# Mutating a minibinder against Staphylococcus kloosii phosphoglycerate mutase

The target was phosphoglycerate mutase from Staphylococcus kloosii, with this sequence: MLYFIRHGQAEHNLNEPHNFDLKNPKLTKHGINQIKKLRMLFNNNTKIWCSPTVRTIESAQLISGTAQLNILDILGPRTFPHKICSMHNCDQLNFDLSSINISIIKLLNNVHPNDFTDEAFMNIFKNFIKNYVDEQYDHLFVTHDGVIATLFKYCNDVSLDRDSNNDLILYNEVHQFEMQNFFS

The starting design was a 64-residue minibinder: PDKFLKIFIRNLKTNSPEDIKDAYEILIRSLRRNIKVAKKADKKELEEEIKRVKEVYKEYLKKQ

Modelled complex:
């Protein structure tokens, strides 16, 4: 089973849209508490993939504890449809690796994930799923609202608008997908 | 099928009442969101899963 979550509340999410230009926003105290409540939903048999941003790495660490983190560039921030979020963190693979077992997987040849069309993005992501997602495990993807919105558009034919309160992807929501959702 | 129900049942066996309440609230909220964005063919199964999670939590509370 594939599970997708947004990172916890971070510094750039306070007083939106005024702080979207913050470089490397960290989780707020509230965001840490949000993500800690998710730990009980996953077990040691869950493989964890995260975006290369500080806020998603912090969120993944709070869930995994000491497990290996798989950093995956395609999980980085995307807009939907046109709302700008903190994009300054997508090239921040300078996280301190000395205390964490980290694997880094680069699929995008240093192109930002927001620079792909939804179709091109999904073709690359489907190929990743085919080659890296072992169905014997549950997989947790710690990512951004823009990536999750792209999945809903492609898999479910649902287009979300971040400026609509009814379309917000919340911090403590778990989004479930099956393998066949990507390949039918 | 019933993946969130299975997660919830696991939590009943191993966690405190406060943690079980937190797990319940997260899973119900998550199921409601998944239903909102699901294809029409998938909505009914997810709606039945919500009902089962609620029933399991109601029975847990009766035994406390």
């Amino acid at each position: 089973m594939l599970y997708f979550i947004r990172h916890g509340q971070a510094e750039h999410n306070l007083n939106e849209p005024h702080n979207f230009d913050l470089k490397n926003p960290k989780l707020t105290k509230h965001g840490i508490n949000q993500i800690k409540k998710l730990r009980m939903l996953f077990n040691n048999n869950t493989k964890i993939w995260c975006s290369p941003t500080v806020r998603t790495i912090e969120s993944a660490q709070l869930i995994s504890g000491t497990a290996q983190l798989n950093i995956l560039d395609i999980l980085g921030p995307r807009t939907f449809p046109h709302k700008i979020c903190s994009m300054h963190n997508c090239d921040q693979l300078n996280f301190d690796l000395s205390s964490i077992n980290i694997s880094i997987i680069k699929l995008l040849n240093n192109v930002h994930p927001n620079d792909f069309t939804d179709e091109a993005f999904m073709n690359i992501f489907k190929n990743f799923i085919k080659n890296y997602v072992d169905e014997q495990y549950d997989h947790l993807f710690v990512t951004h609202d823009g990536v999750i919105a792209t999945l809903f558009k492609y898999c479910n034919d649902v287009s979300l608008d971040r400026d609509s309160n009814n379309d917000l992807i919340l911090y403590n929501e778990v989004h479930q997908f099956e393998m066949q959702n990507f390949f039918s | 099928p019933d993946k969130f129900l299975k997660i919830f049942i696991r939590n009943l066996k191993t966690n405190s009442p406060e943690d079980i309440k937190d797990a319940y609230e997260i899973l119900i909220r998550s199921l409601r969101r998944n239903i909102k964005v699901a294809k029409k063919a998938d909505k009914k199964e997810l709606e039945e899963e919500i009902k089962r999670v609620k029933e399991v939590y109601k029975e847990y509370l009766k035994k406390q």

The site had two main regions. On one side, a target helix presented Lys37, Leu38, Met40 and Leu41 to binder residues including Ile7, Ile26 and Leu27. On the other, the binder's second helix ran past target Glu173 and Val174 toward Phe152 and Asn156. Binder Phe4, on the first helix, rested against target Tyr3, Val174 and Gln176.

Every structure here, and every judgment of stronger, weaker or unchanged binding, came from computation rather than measurement. Each candidate added mutations to the working design, the best binder up to that point, and was compared with it.

## Ile26Asp, Ser30Ile, Lys39Leu

The first candidate had aspartate in place of Ile26, isoleucine in place of Ser30 and leucine in place of Lys39. Predicted affinity was much lower, and the starting design stayed.

No reliable binding arrangement emerged. Ile26 had touched target Lys37, Leu38 and Leu41, while Ser30 had hydrogen-bonded to the backbone of target Val174. Placing a charge against leucines and removing a hydroxyl were both plausible costs.

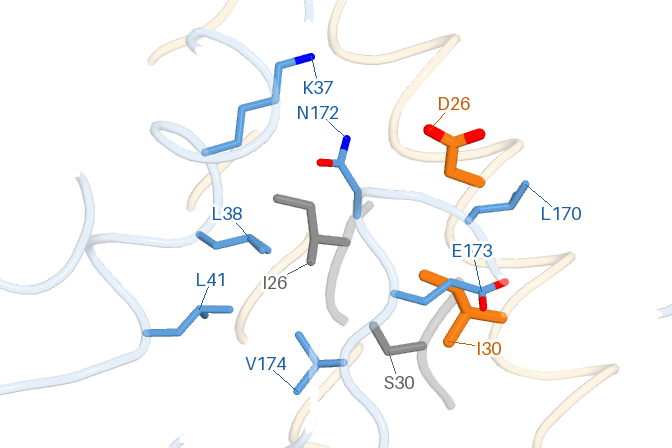
Ser30Ile and Ile26Asp near target Leu38, Leu41 and Val174, with old side chains gray, new ones orange and target residues blue. Here and below, any dashes link polar atoms that lie close in one sampled model; a bond that most other predictions lack is treated as absent in the text.

## Phe4Ile, Ile7Met, Asp19Asn

Isoleucine in place of Phe4, methionine in place of Ile7 and asparagine in place of Asp19 were together disfavored by the calculation.

Met7 gained target Phe42, and Asn19 kept target Met40. However, Ile4 lost target Tyr3 and Val174, and binder Ile26 lost target Leu41. Isoleucine probably could not span the surface that the ring had covered.

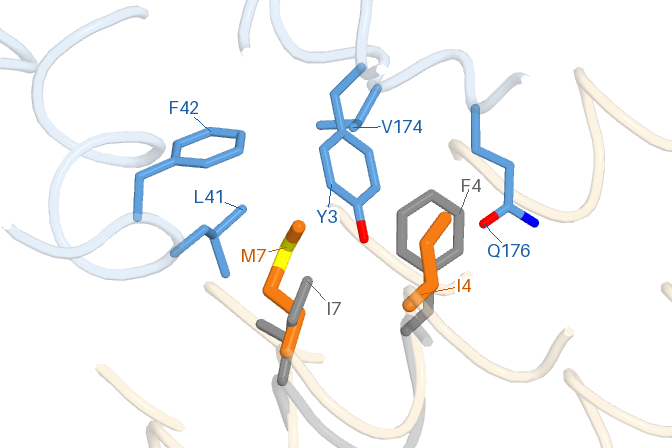
Ile7Met and Phe4Ile beside target Tyr3, Leu41, Phe42 and Gln176.

## Ile7Phe, Asn11Leu, Arg33Phe

With phenylalanine in place of both Ile7 and Arg33, and leucine in place of Asn11, predicted affinity was lower.

Phe33 reached hydrophobic target residues Phe152, Leu160 and Ile169, but gave up arginine's hydrogen bonds and its salt bridge to target Glu173. The first helix also lost its hydrogen bonds to the backbone of target Met40 and Leu41. The added packing apparently did not compensate.

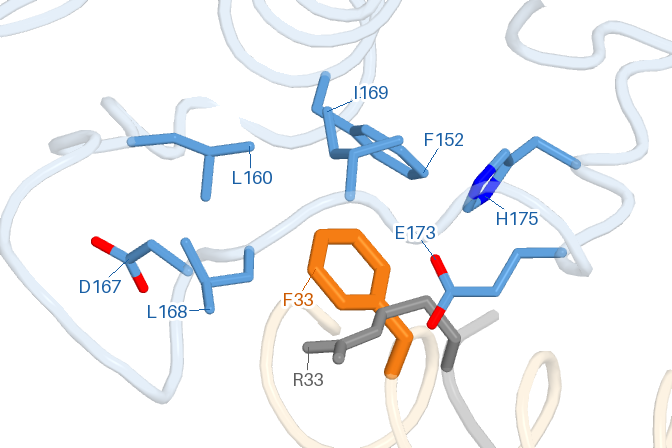
Arg33Phe among target Phe152, Leu160, Ile169 and Glu173.

## Asp19Ile, Asn34Val, Lys39Ile

This candidate put isoleucine in place of both Asp19 and Lys39, and valine in place of Asn34. The calculation strongly disfavored it.

Its placement was too uncertain to assign a cause. All three mutations removed polar side chains, including that of loop residue Lys39, which had hydrogen-bonded to the backbone of target Cys155.

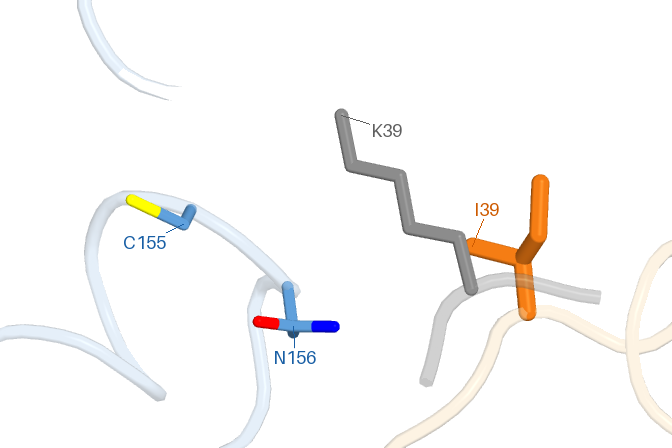
Lys39Ile next to target Cys155 and Asn156.

## Phe4Ser, Lys36Thr, Val37Ile

Serine in place of Phe4, threonine in place of Lys36 and isoleucine in place of Val37 gave far lower predicted affinity.

The complex could not be modelled reliably. Serine lacked the broad face of Phe4, and threonine may have been too short to preserve Lys36's hydrogen bond to target Asn166.

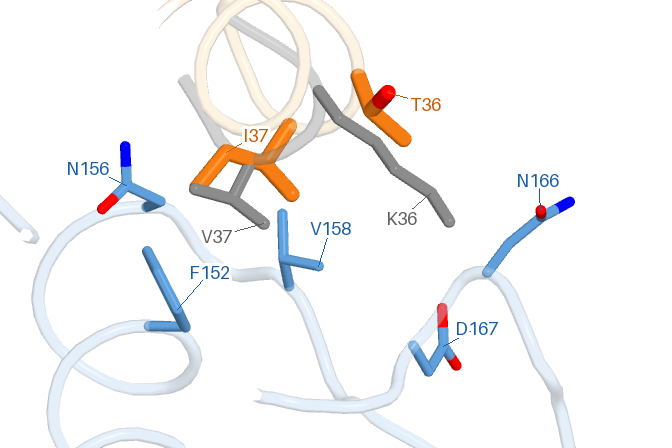
Val37Ile and Lys36Thr with target Phe152, Asn156 and Asn166.

## Phe4Tyr, Arg29Lys, Ser30Lys

Next came tyrosine in place of Phe4 and lysine in place of both Arg29 and Ser30. Predicted affinity fell sharply.

The binder found no convincing position. Ser30 had sat directly against target Val174, where a long, charged side chain may not have fitted.

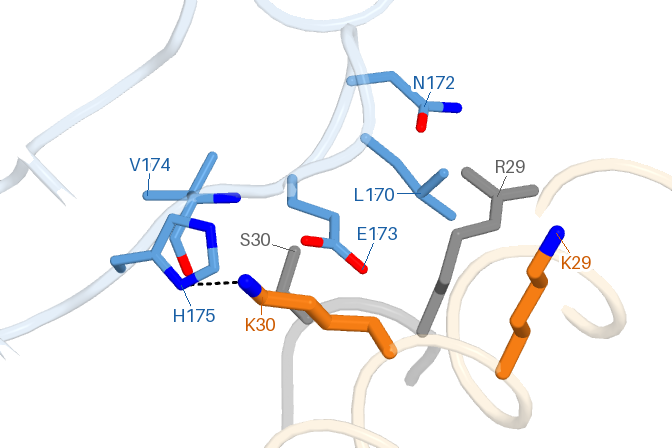
Ser30Lys and Arg29Lys alongside target Leu170, Glu173 and Val174.

## Phe4Tyr, Ile26Gln, Ser30Tyr

A candidate with tyrosine in place of both Phe4 and Ser30, plus glutamine in place of Ile26, was heavily disfavored by the calculation.

Again the geometry was uncertain. A ring at binder position 30 could have crowded the target backbone, while glutamine brought a polar group to a leucine-rich patch.

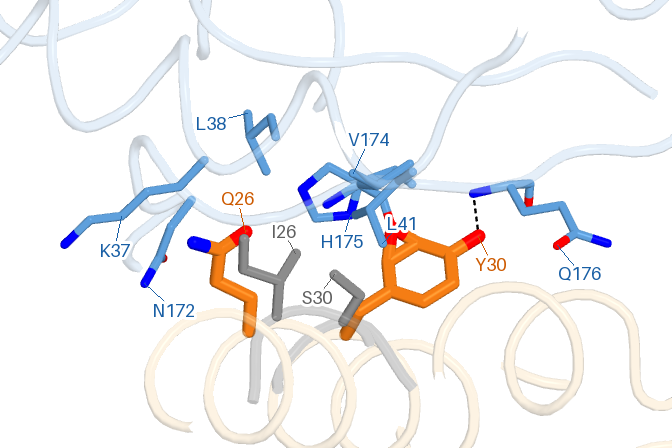
Ser30Tyr and Ile26Gln near target Leu38, Leu41 and Val174.

## Asn11Phe, Ser30Gln, Arg33Lys

The mutations here were phenylalanine in place of Asn11, glutamine in place of Ser30 and lysine in place of Arg33. Predicted affinity was much lower.

No trustworthy complex resulted. Each original residue had hydrogen-bonded to the target backbone, so several anchoring points may have been disturbed at once.

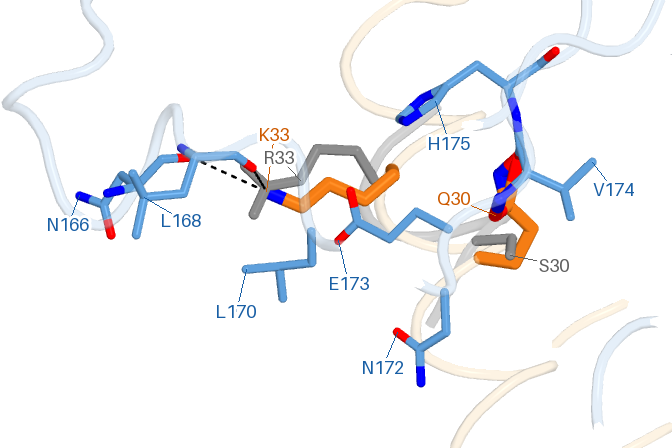
Arg33Lys and Ser30Gln with target Asn166, Leu168, Glu173 and Val174.

## Arg29Asn, Ser30Ile, Arg33His

Asparagine in place of Arg29, isoleucine in place of Ser30 and histidine in place of Arg33 lowered predicted affinity greatly.

New contacts could not be read with confidence. The second helix had lost its serine hydroxyl and positive charge near target Glu173, and either could have mattered.

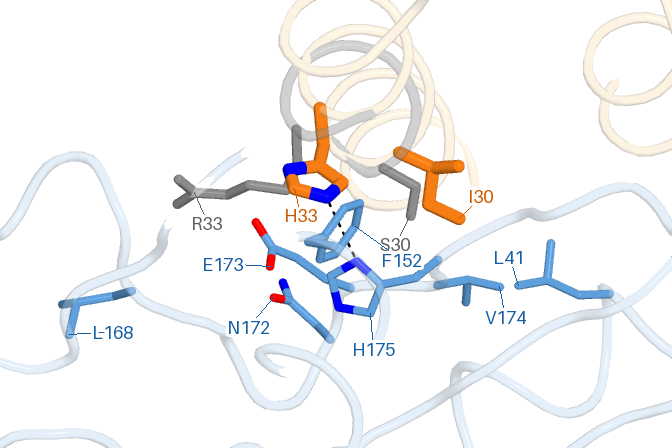
Arg33His and Ser30Ile beside target Leu168, Glu173 and Val174.

## Lys3Arg, Arg29Lys, Asn34Gln

This candidate put arginine in place of Lys3, lysine in place of Arg29 and glutamine in place of Asn34. It was favored by the calculation and became the working design.

Arg3 left target Met1 to touch target Gln176 and form a backbone hydrogen bond with target Tyr3. Lys29 kept target Glu173, added target Leu170 and bonded to the backbone of target Tyr171. Gln34 bonded to the backbone of target Gln176, which asparagine had only grazed. Binder Lys6 and Arg10 also gained salt bridges to target Asp138. These polar links probably helped, though no mutation was tested alone.

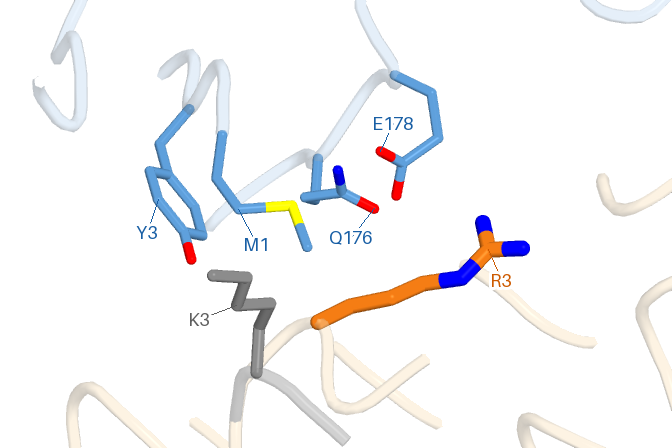
Lys3Arg among target Met1, Tyr3, Gln176 and Glu178.

## Ile7Arg, Asp22Leu, Arg33His

With arginine in place of Ile7, leucine in place of Asp22 and histidine in place of Arg33, predicted affinity dropped far below that of the working design.

The binding mode was unresolved. Ile7 had nestled against target Tyr3, Leu41 and Phe42, probably a poor environment for a charge.

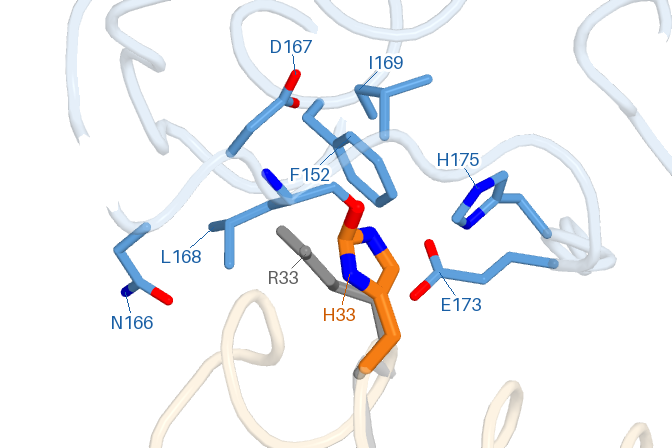
Arg33His near target Asn166, Leu168 and Glu173.

## Arg33Ala, Gln34Asn, Lys63Arg

Next came alanine in place of Arg33, asparagine in place of Gln34 and arginine in place of Lys63. Predicted affinity was higher, and all three were carried forward.

Ala33 still touched target Glu173 but surrendered arginine's salt bridge and hydrogen bonds. The restored Asn34 now bonded to the backbone of target Val174 as well as Gln176, and binder Asp22 gained a salt bridge to target Lys37. Binder Arg3 returned to target Met1, while Arg63, on the third helix, made no lasting contact. Less bulk at position 33 may have let Asn34 settle against the backbone.

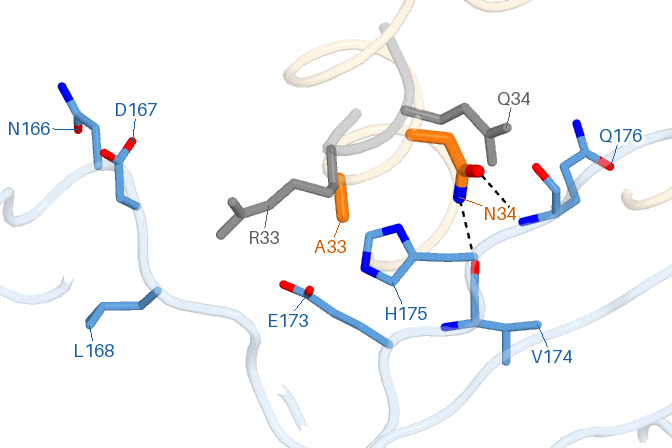
Arg33Ala and Gln34Asn with target Glu173, Val174 and Gln176.

## Phe4Leu, Asn34Leu, Lys36Arg

Leucine in place of both Phe4 and Asn34, combined with arginine in place of Lys36, was strongly disfavored by the calculation.

Leu4 lost target Gln176, and Leu34 lost asparagine's hydrogen bonds. Arg36 formed a salt bridge with target Glu173, but this apparently could not offset reduced packing and the loss of a polar partner for the target backbone.

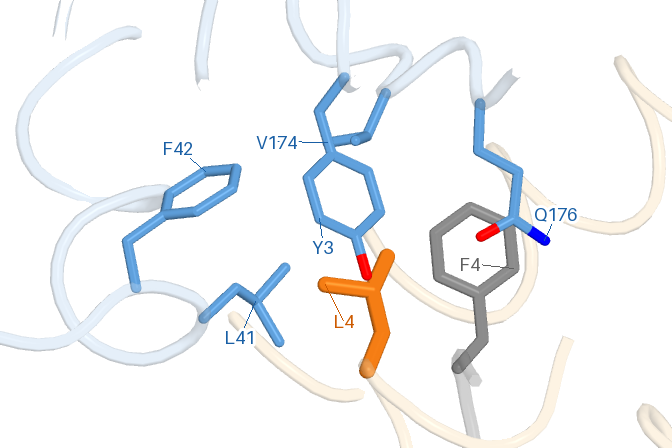
Phe4Leu beside target Tyr3, Val174 and Gln176.

## Ala23Val, Ala33Thr, Val37Tyr

This candidate had valine in place of Ala23, threonine in place of Ala33 and tyrosine in place of Val37. Its predicted affinity was lower.

Val23 pressed against target Met40 and Leu41, Thr33 hydrogen-bonded to target Glu173, and Tyr37 reached target Val158 and Leu160. Although binder Asn11 lost its packing against target Met40, the contacts mostly grew and did not explain the result.

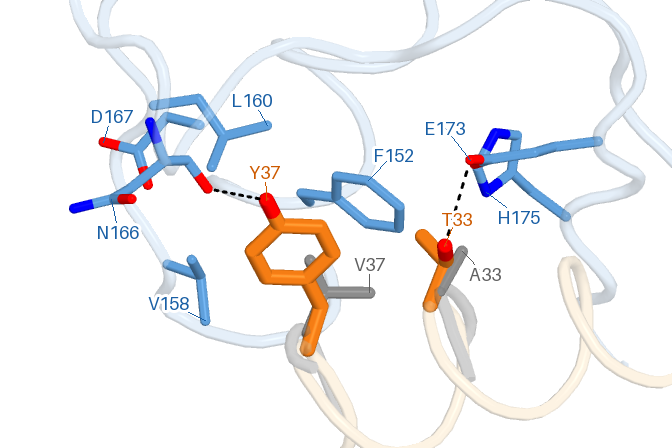
Val37Tyr and Ala33Thr among target Phe152, Val158, Leu160 and Glu173.

## Ile7Met, Val37Thr, Ala38Gly

Methionine in place of Ile7, threonine in place of Val37 and glycine in place of Ala38 left predicted affinity essentially unchanged, so the working design was retained.

Met7 kept target Leu41 and added target Tyr3. Thr37, similar in shape to valine, preserved the contacts with target Phe152 and Asn156. Loop residue Gly38 only brushed the target, and binder Lys36 lost its hydrogen bond to target Asn166.

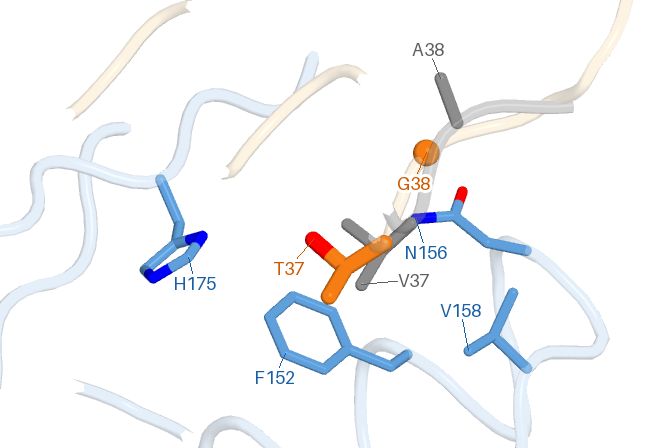
Val37Thr and Ala38Gly next to target Phe152, Asn156 and Val158.

## Arg10Trp, Ser30Asp, Asn34His

The mutations were tryptophan in place of Arg10, aspartate in place of Ser30 and histidine in place of Asn34. The calculation disfavored them by a wide margin.

No dependable structure emerged. All three original residues had hydrogen-bonded to the target backbone, and a charged aspartate, unlike serine, cannot donate a side-chain hydrogen bond to a carbonyl.

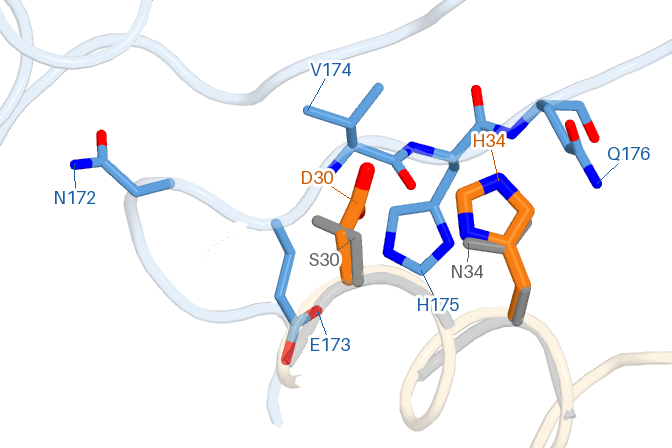
Asn34His and Ser30Asp, overlaid on the working design's bound position, near target Val174 and Gln176.

## Phe4His, Asn11Gly, Ala23Phe

With histidine in place of Phe4, glycine in place of Asn11 and phenylalanine in place of Ala23, predicted affinity was far lower.

His4 hydrogen-bonded to target Gln176 but lost target Tyr3 and Val174. Gly11 lost the hydrogen bond to target Met40 and may have loosened the helix. Phe23 leaned on target Met40 and Leu41, perhaps displacing binder Ile26, which no longer touched that leucine.

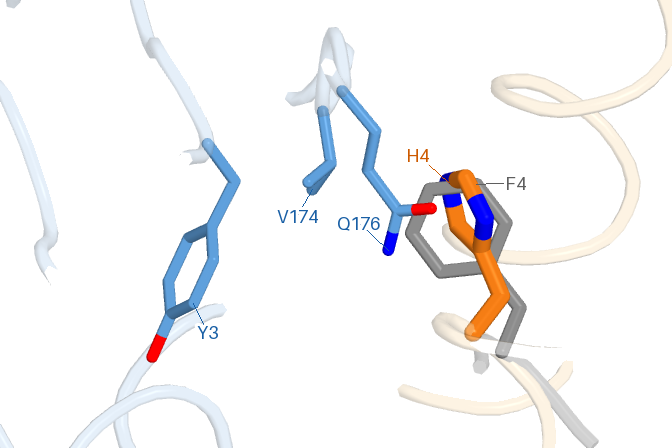
Phe4His with target Tyr3, Val174 and Gln176.

## Phe4Ala, Ala23Glu, Ala33Ser

Alanine in place of Phe4, glutamate in place of Ala23 and serine in place of Ala33 were strongly disfavored by the calculation.

The binder could not be placed with confidence. Removing the aromatic ring and introducing a charge near target Met40 and Leu41 were both likely liabilities.

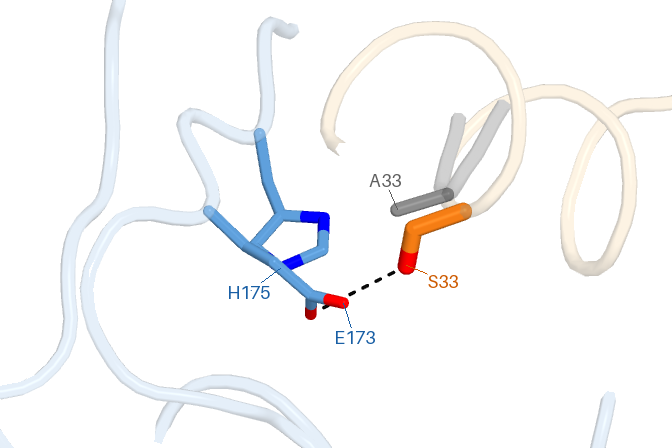
Ala33Ser beside target Glu173 and His175.

## The final design

The best design came from the twelfth candidate: PDRFLKIFIRNLKTNSPEDIKDAYEILIKSLRANIKVAKKADKKELEEEIKRVKEVYKEYLKRQ

It carried arginine in place of Lys3, lysine in place of Arg29, alanine in place of Arg33 and arginine in place of Lys63. Its predicted affinity was much higher than the starting design's, and its interface was modelled with confidence.

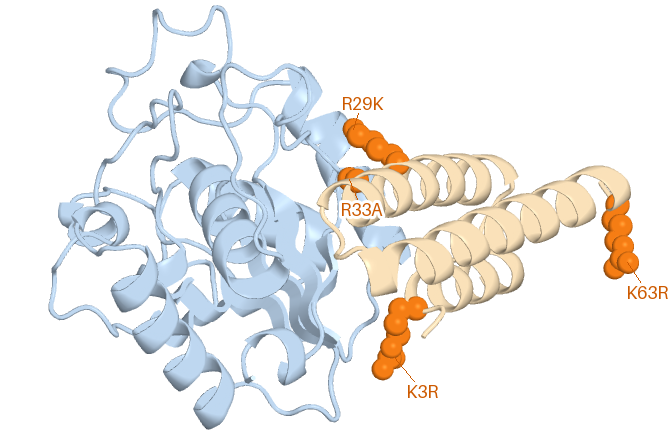
The final complex, with the target pale blue, the binder pale orange and side chains that differ from the start as orange spheres.

## What this target wants from a binder

The predictions favored hydrophobic packing combined with hydrogen bonds to the target backbone. Because mutations came in groups, preferences at single positions remain inferences.

For packing, they favored Phe4 across target Tyr3, Val174 and Gln176, with binder Ile7, Ile26 and Leu27 around target Leu41. Binder Val37 suited target Phe152. Methionine at binder position 7 and threonine at 37 were tolerated in one combination.

Along the second helix, they favored lysine at 29 reaching the backbone of target Tyr171, a small serine at 30, alanine at 33, and asparagine at 34 bonding to the backbone of target Val174 and Gln176. Binder Arg10, Asn11, Lys36 and Lys39 supplied further links to the target backbone, and binder Asp22 paired with target Lys37.

The calculation disfavored every candidate that replaced Phe4 or Ser30, put charged or polar side chains at binder positions 7, 23 or 26, or made position 34 or 39 hydrophobic. Extra contacts alone were a poor guide: the most favored design had given up a well-connected arginine for alanine.